The target is a putative aconitase subunit from Thermogladius, possibly just one domain of it.

Target sequence: MRERVRVLVDGDCRAPLRVYNDYISFFGEVDPAAGTLRSVGEQIAGVALAFRGGRGSTVGSYVIYALKYYGREPSCMLVEEPEPIIITGCIMADIPLFQVRKGFLEEVGSKRAVLVHEKGRDYIELHFE

Starting binder sequence: DKEKLILLGQILDQLPKLFAYVSKKYKADPGEKKDLLKFMLKKVKKVFPEEFEIYEKAVKENN

Here is the predicted structure of the unmutated complex.
């Protein structure tokens, strides 16, 4: 399945999709040294992390950068609602970031997929299992 | 486009806060702080090249 996206930070991505249909406070919910999203106890290192957008403190950009510093960053991120904290963090950490349409997270839901994006394209590919 | 220009403005407003936090947390030397800010600005310009030029012109004209 191809899904058109707005490319905010471009880069290649081939990774298992992980959908978190909520906002993420990177400062409050992410452990950058472990690469975990504490609220659900899940690893986010090496996944294509899809979520609603960022919330909370401007320090969230630092946590995204720290994910890269510790080598625990997602392979890429997808957001329905981009905002400066997430964008700044992804720019600094060289994490590909794409904006997906509203309703994308709910439509994909808990389906297992591999995300593929090639630098320069204006779409992602979802390969469902 | 106008949405990207608004986002860039918001990013540039947040960038000094991120720079200050990273510099303090890692206790960077003054020379490292200057190089870090230049590095961060280069990365932002790479993502928003046309919009960054608009902002640079606006800052220059208001000085």

None of these binders has been made or tested, so all structures and binding effects are predictions.

Is the A20G/Y55W/A58E variant predicted to gain or lose affinity for the target? Neither; it fares about the same. The changes sit in binder helices 1 and 3, and the model cannot place the binder reliably with or without them. The starting design remains the template for further changes.

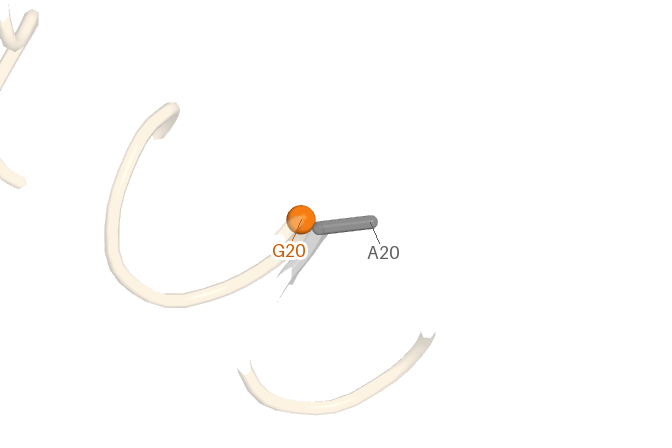
A20G, with no target residue near enough to draw; close-ups show old side chains in gray, new ones in orange and target residues in blue. These views use one predicted model apiece and draw its polar contacts as dashes; the text follows the consensus of the predictions, so the two can differ.

In the model, does I11E/L15A/Y26S tighten or loosen the complex? It loosens it. All three changes strip bulky, largely nonpolar side chains from helix 1, possibly removing surface useful for folding or docking. Neither design has a dependable placement, so contacts cannot confirm this. The template stays.

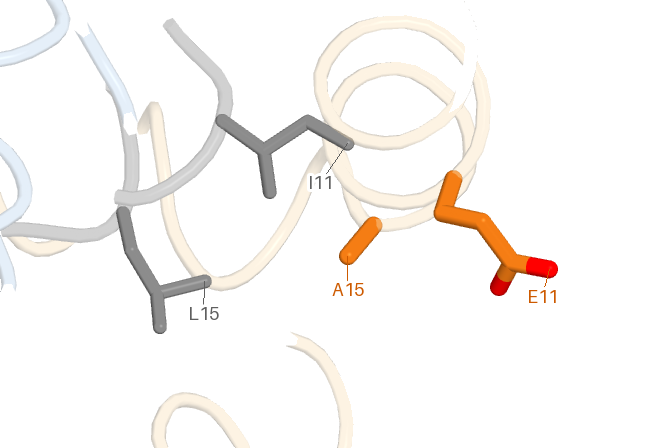
I11E and L15A, with the old binder laid onto the new pose and no target residue in range.

Suppose I11V/Q14E/K17I/A28M is introduced: what happens to predicted binding? It increases greatly, and a definite binding mode emerges. Along helix 1, Val11 rests against target Ile87 and Ile91. Glu14 hydrogen-bonds to target Thr58 and lies against Pro84 and Thr88, while binder Ile17 also meets Thr58. Met28, in a binder loop, makes no lasting contact. Matching nonpolar surfaces beside a hydrogen bond plausibly anchor the helix, though no single change can be credited. This variant becomes the template.

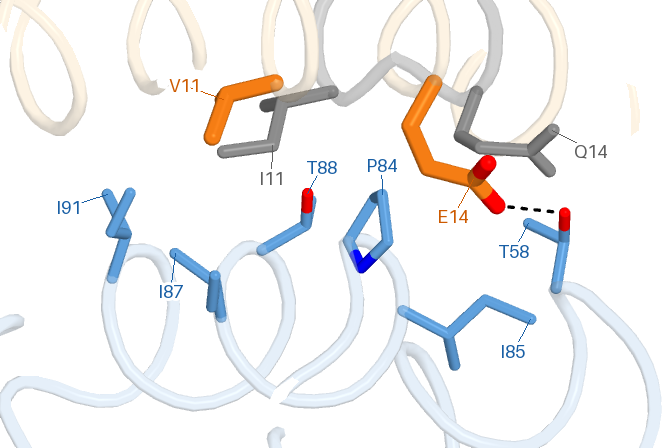
Q14E and I11V beside target Thr58, Pro84, Ile87, Thr88 and Ile91.

Should Y21I/Y26E/K27N gain or lose affinity? It is predicted to lose affinity. In helix 1, Ile21 keeps the tyrosine's contacts with target Val59 and Tyr62, but Glu26 gives up both packing and a hydrogen bond with that same Tyr62. Binder loop position 27 stays clear of the target either way. Losing the pairing of tyrosines is a likely cost, although the salt bridge from binder Lys46 to target Asp94 also disappears. The template is kept.

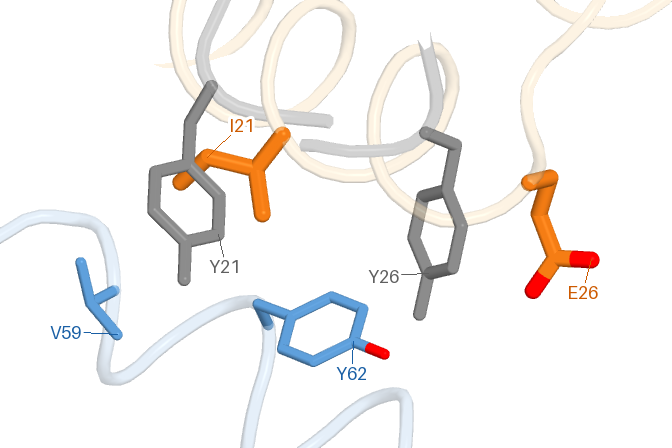
Y21I and Y26E next to target Val59 and Tyr62.

Does V11I/Y21F/F39K/K43R make the modelled complex tighter or looser? Much looser. Ile11 trades target Ile91 for Pro84, and Phe21 holds target Tyr62 but loses Val59. In helix 2, Lys39 abandons the contact phenylalanine made with target Tyr65. Arg43 keeps the salt bridge to target Asp94 and adds a hydrogen bond to the Ile91 backbone, but leaves Met92. The lost nonpolar contacts may outweigh the new bond, and the template stands.

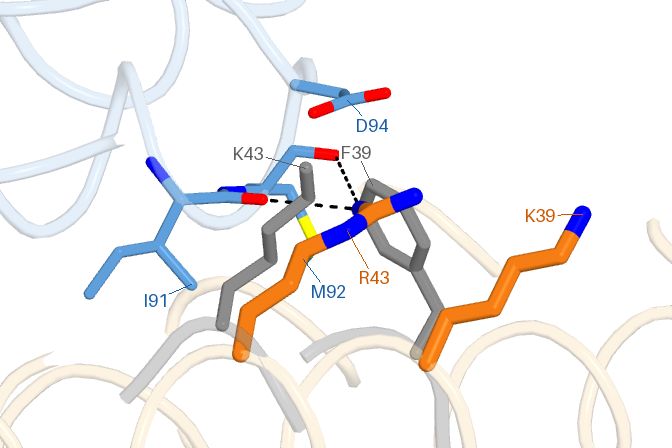
K43R and F39K with target Ile91, Met92 and Asp94, the old binder laid onto the new pose.

What is expected of binding with L7P/L15F/V47I? It decreases sharply, and the binder no longer docks reliably. In the template, Leu7 touches target Arg6, Leu15 grazes target Thr88 and Met92, and Val47 in helix 2 sits against target Ile91. Proline lacks the backbone NH a helix needs and may distort helix 1, while the two larger side chains could crowd the interface. None is carried forward.

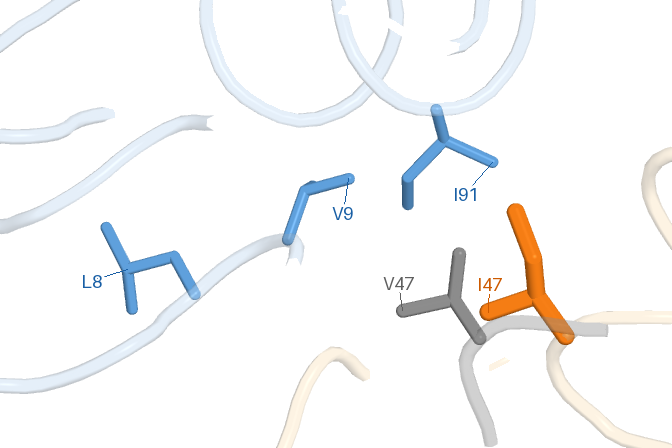
V47I near target Leu8, Val9 and Ile91.

Does predicted affinity rise or fall for Y21M/M40V/V44F? It falls steeply, leaving no trustworthy placement. Tyr21 had covered target Val59 and Tyr62. In helix 2, Met40 had reached target Met92, and Val44 had brushed Ile91 and Met92. Valine may be too short at 40 and phenylalanine too large at 44, but the effects cannot be separated. The template is unchanged.

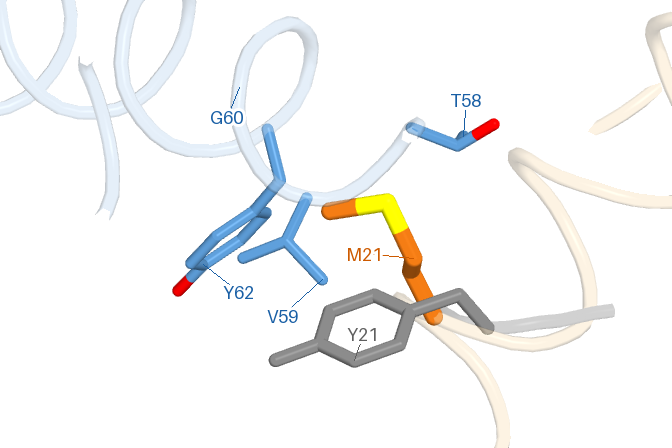
Y21M with target Thr58, Val59 and Tyr62, the variant laid onto the template's pose.

Computationally, does E3K/L15Y/L18V/Y21F tighten or loosen the complex? It loosens it greatly, and the docking becomes uncertain. Within helix 1, Lys3 puts a positive charge where glutamate paired with target Arg6. Val18 shortens a leucine that lay against target Ser61 and Tyr62, Tyr15 adds bulk near target Thr88 and Met92, and Phe21 drops the hydroxyl from a ring beside target Val59. Any of these could contribute, and all are discarded.

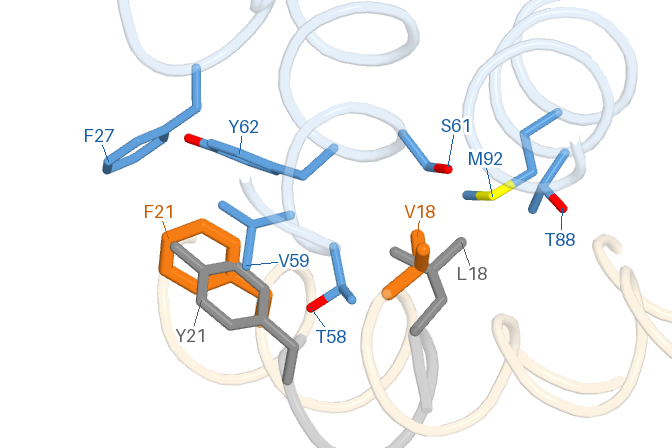
L18V and Y21F among target Val59, Ser61, Tyr62, Thr88 and Met92.

If F52Y is introduced alone, what happens to predicted binding? It decreases greatly, and the model loses its clear binding mode. Phe52, in helix 3, has no persistent target contact, so the interface offers no explanation. The added hydroxyl may disturb packing among the binder's own helices. The template keeps phenylalanine.

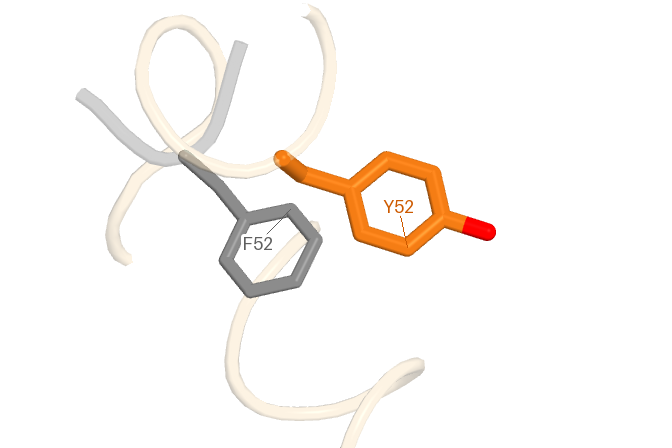
F52Y, the variant laid onto the template's pose, with no target residue close enough to draw.

Is L7M/L18V/F39L expected to gain or lose affinity? It loses a great deal. Met7 keeps target Arg6 and adds Leu8, but Val18 only skims target Ser61 and Tyr62, where leucine sat firmly, and Leu39 falls away from target Tyr65. Binder Tyr26 also loses its hydrogen bond to target Tyr62. Positions 18 and 39 seem to need reach as well as nonpolar character. The template remains.

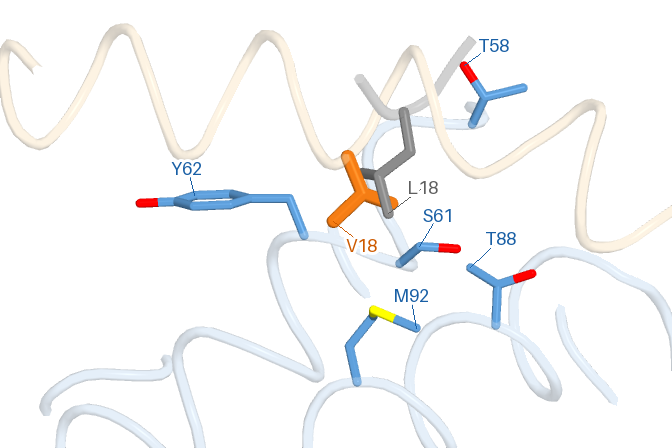
L18V beside target Thr58, Ser61, Tyr62, Thr88 and Met92.

In the model, does P16G tighten or loosen the complex? Neither, to any clear degree. Both residues are poor helix formers, and neither engages the target from this spot in helix 1. Among other shifts, binder Leu15 settles onto target Met92 and binder Lys46 loses its salt bridge to target Asp94, suggesting that this bridge is dispensable. The template retains proline.

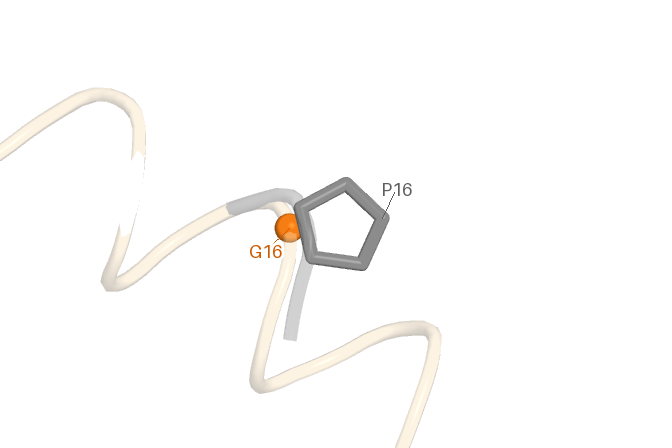
P16G, with no target residue within drawing distance.

How does predicted binding respond to D1S/L5M/K57R? It increases. These positions, at the binder's N-terminus, in helix 1 and in helix 3, make no steady target contact before or after. Binder Leu7 even slips off target Arg6, so the contacts do not explain the gain. The variant is the new template.

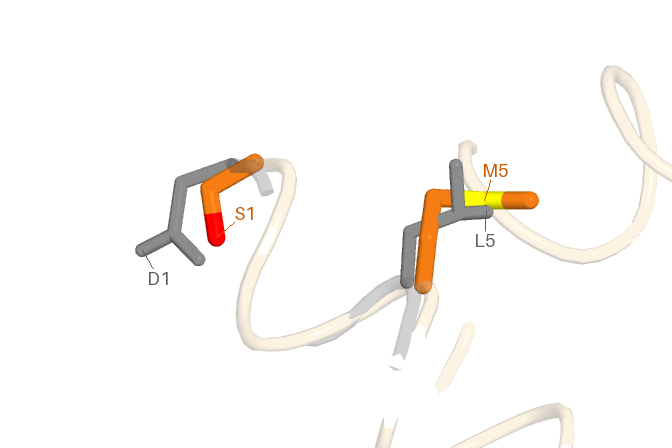
D1S and L5M, with no target residue near enough to appear.

Does the K25I variant gain or lose computed affinity? It loses heavily. Lysine and isoleucine both lie against target Tyr62 from late in helix 1, so the contacts do not reveal why. Lysine's long, flexible chain and charged tip may suit an aromatic ring at the interface edge better than a short, branched side chain does. Lys25 stays in the template.

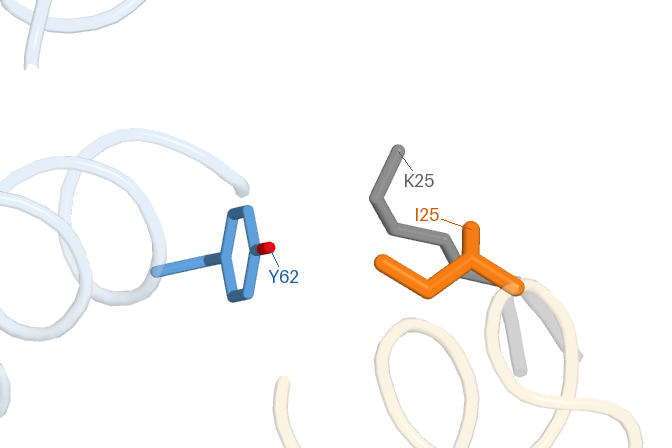
K25I against target Tyr62.

Is the modelled complex tighter or looser with E14Y? It is tighter. In the current template, Glu14 touches only target Thr88. Tyrosine extends from helix 1 across target Thr58, Ser61, Pro84, Ile85 and Thr88, and hydrogen-bonds to Ser61 and the Thr58 backbone. Binder Val47 also picks up target Val9. A broad ring with a polar tip appears to suit this partly nonpolar, partly polar pocket. This variant takes over as the template.

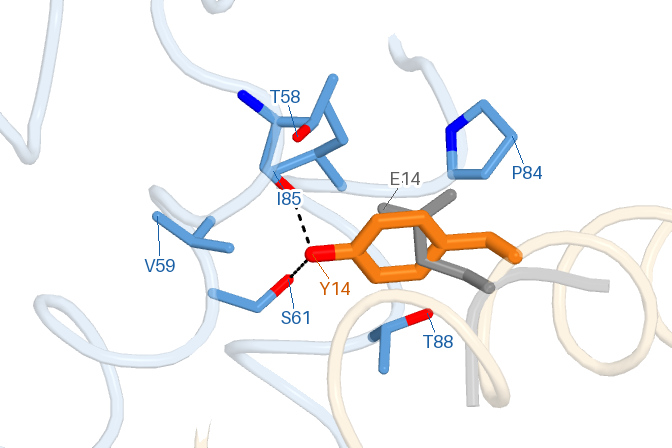
E14Y among target Thr58, Ser61, Pro84, Ile85 and Thr88.

With I17F/K25R/M40L/K46P introduced, what happens to predicted binding? It drops sharply, and no reliable docking survives. In the template, Ile17 grazes target Thr58, Lys25 rests on target Tyr62, Met40 meets target Met92, and Lys46 pairs with target Asp94. Proline removes that charge and probably disrupts helix 2, though the other changes may share responsibility. The template is retained.

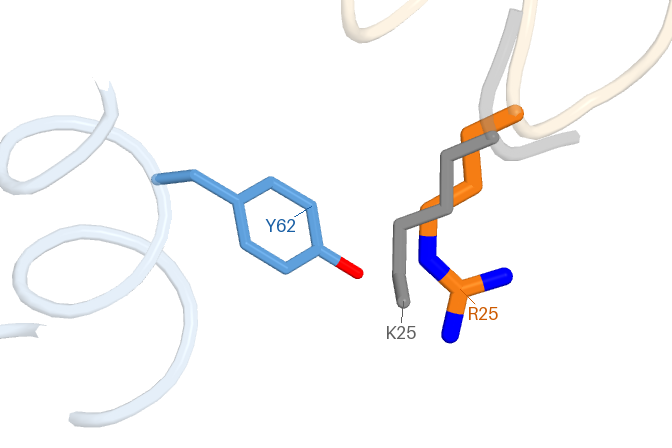
K25R beside target Tyr62.

Is M40I predicted to gain or lose affinity? It loses substantially. Methionine reaches from helix 2 to lie against target Met92, whereas isoleucine makes only glancing contact. Binder Leu18 gains contact with that target methionine, evidently without compensating. A long, unbranched side chain seems to fit best, consistent with the earlier variants containing valine or leucine here. The template keeps Met40.

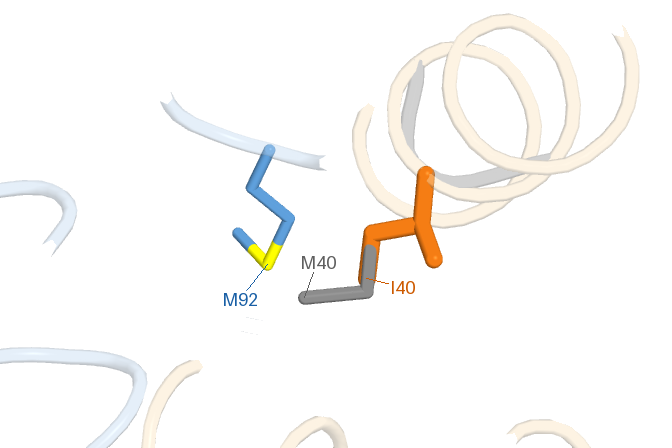
M40I next to target Met92.

In the model, does Y14Q tighten or loosen the complex? It loosens it. Glutamine, the starting residue here, still hydrogen-bonds to target Thr58 and touches Pro84, but gives up Ser61, Ile85 and Thr88. Like glutamate, it probably fills too little of the pocket. Tyr14 stays in the template.

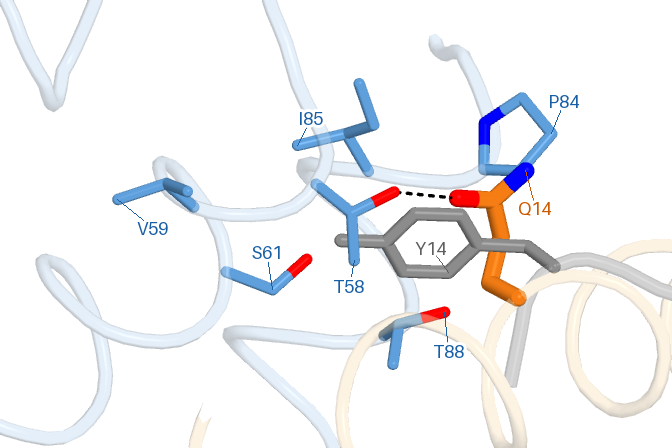
Y14Q with target Thr58, Ser61, Pro84, Ile85 and Thr88.

What does E3P/V11F/L18F/V47L do to predicted binding? It decreases it greatly, leaving the binder without a settled position. Pro3 cannot make glutamate's salt bridge to target Arg6. The other changes enlarge side chains already in contact: Val11 with target Ile91, Leu18 with target Ser61 and Tyr62, and Val47 with target Val9 and Ile91. Overcrowding is a plausible cause, and the template stands.

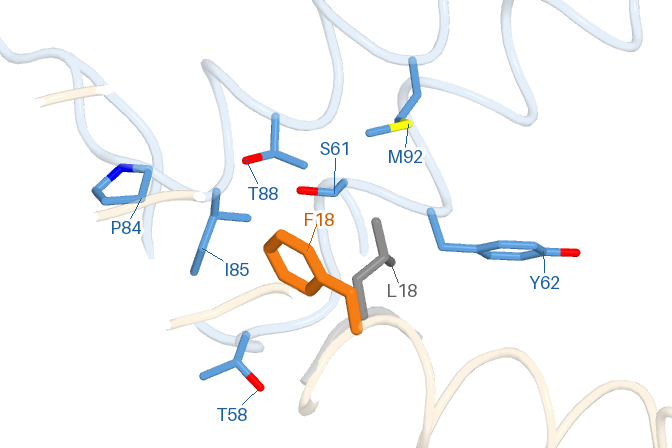
L18F near target Ser61, Tyr62, Thr88 and Met92, the variant laid onto the template's pose.

The best design overall is therefore the E14Y variant, which differs from the start by D1S/L5M/I11V/Q14Y/K17I/A28M/K57R. It has a confidently modelled interface and is predicted to bind far better than the starting design.

Final binder sequence: SKEKMILLGQVLDYLPILFAYVSKKYKMDPGEKKDLLKFMLKKVKKVFPEEFEIYERAVKENN

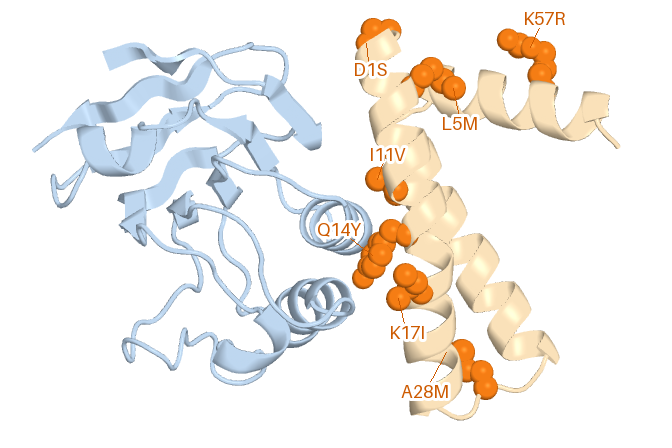
The final complex, with the target pale blue, the binder pale orange and side chains that differ from the start as orange spheres.

The predictions favor a binder that presents helices 1 and 2 to this target. Single changes give the clearest support: tyrosine at 14 to fill the pocket and hydrogen-bond to target Thr58 and Ser61, methionine at 40 to reach target Met92, lysine at 25 against target Tyr62, and phenylalanine at 52, away from the interface.

Combined changes suggest, less firmly, compact valines at 11 and 47 against target Ile91, leucine at 18 and tyrosines at 21 and 26 around target Tyr62, and phenylalanine at 39 on target Tyr65. Complementary charges complete the modelled interface, with binder Glu3 facing target Arg6 and binder Lys43 and Lys46 facing target Asp94, though the Lys46 bridge seems optional. The predictions argue against shortening the side chains at 14, 18, 39 and 40, adding bulk at 11, 18 and 47, and placing new prolines in the contacting helices.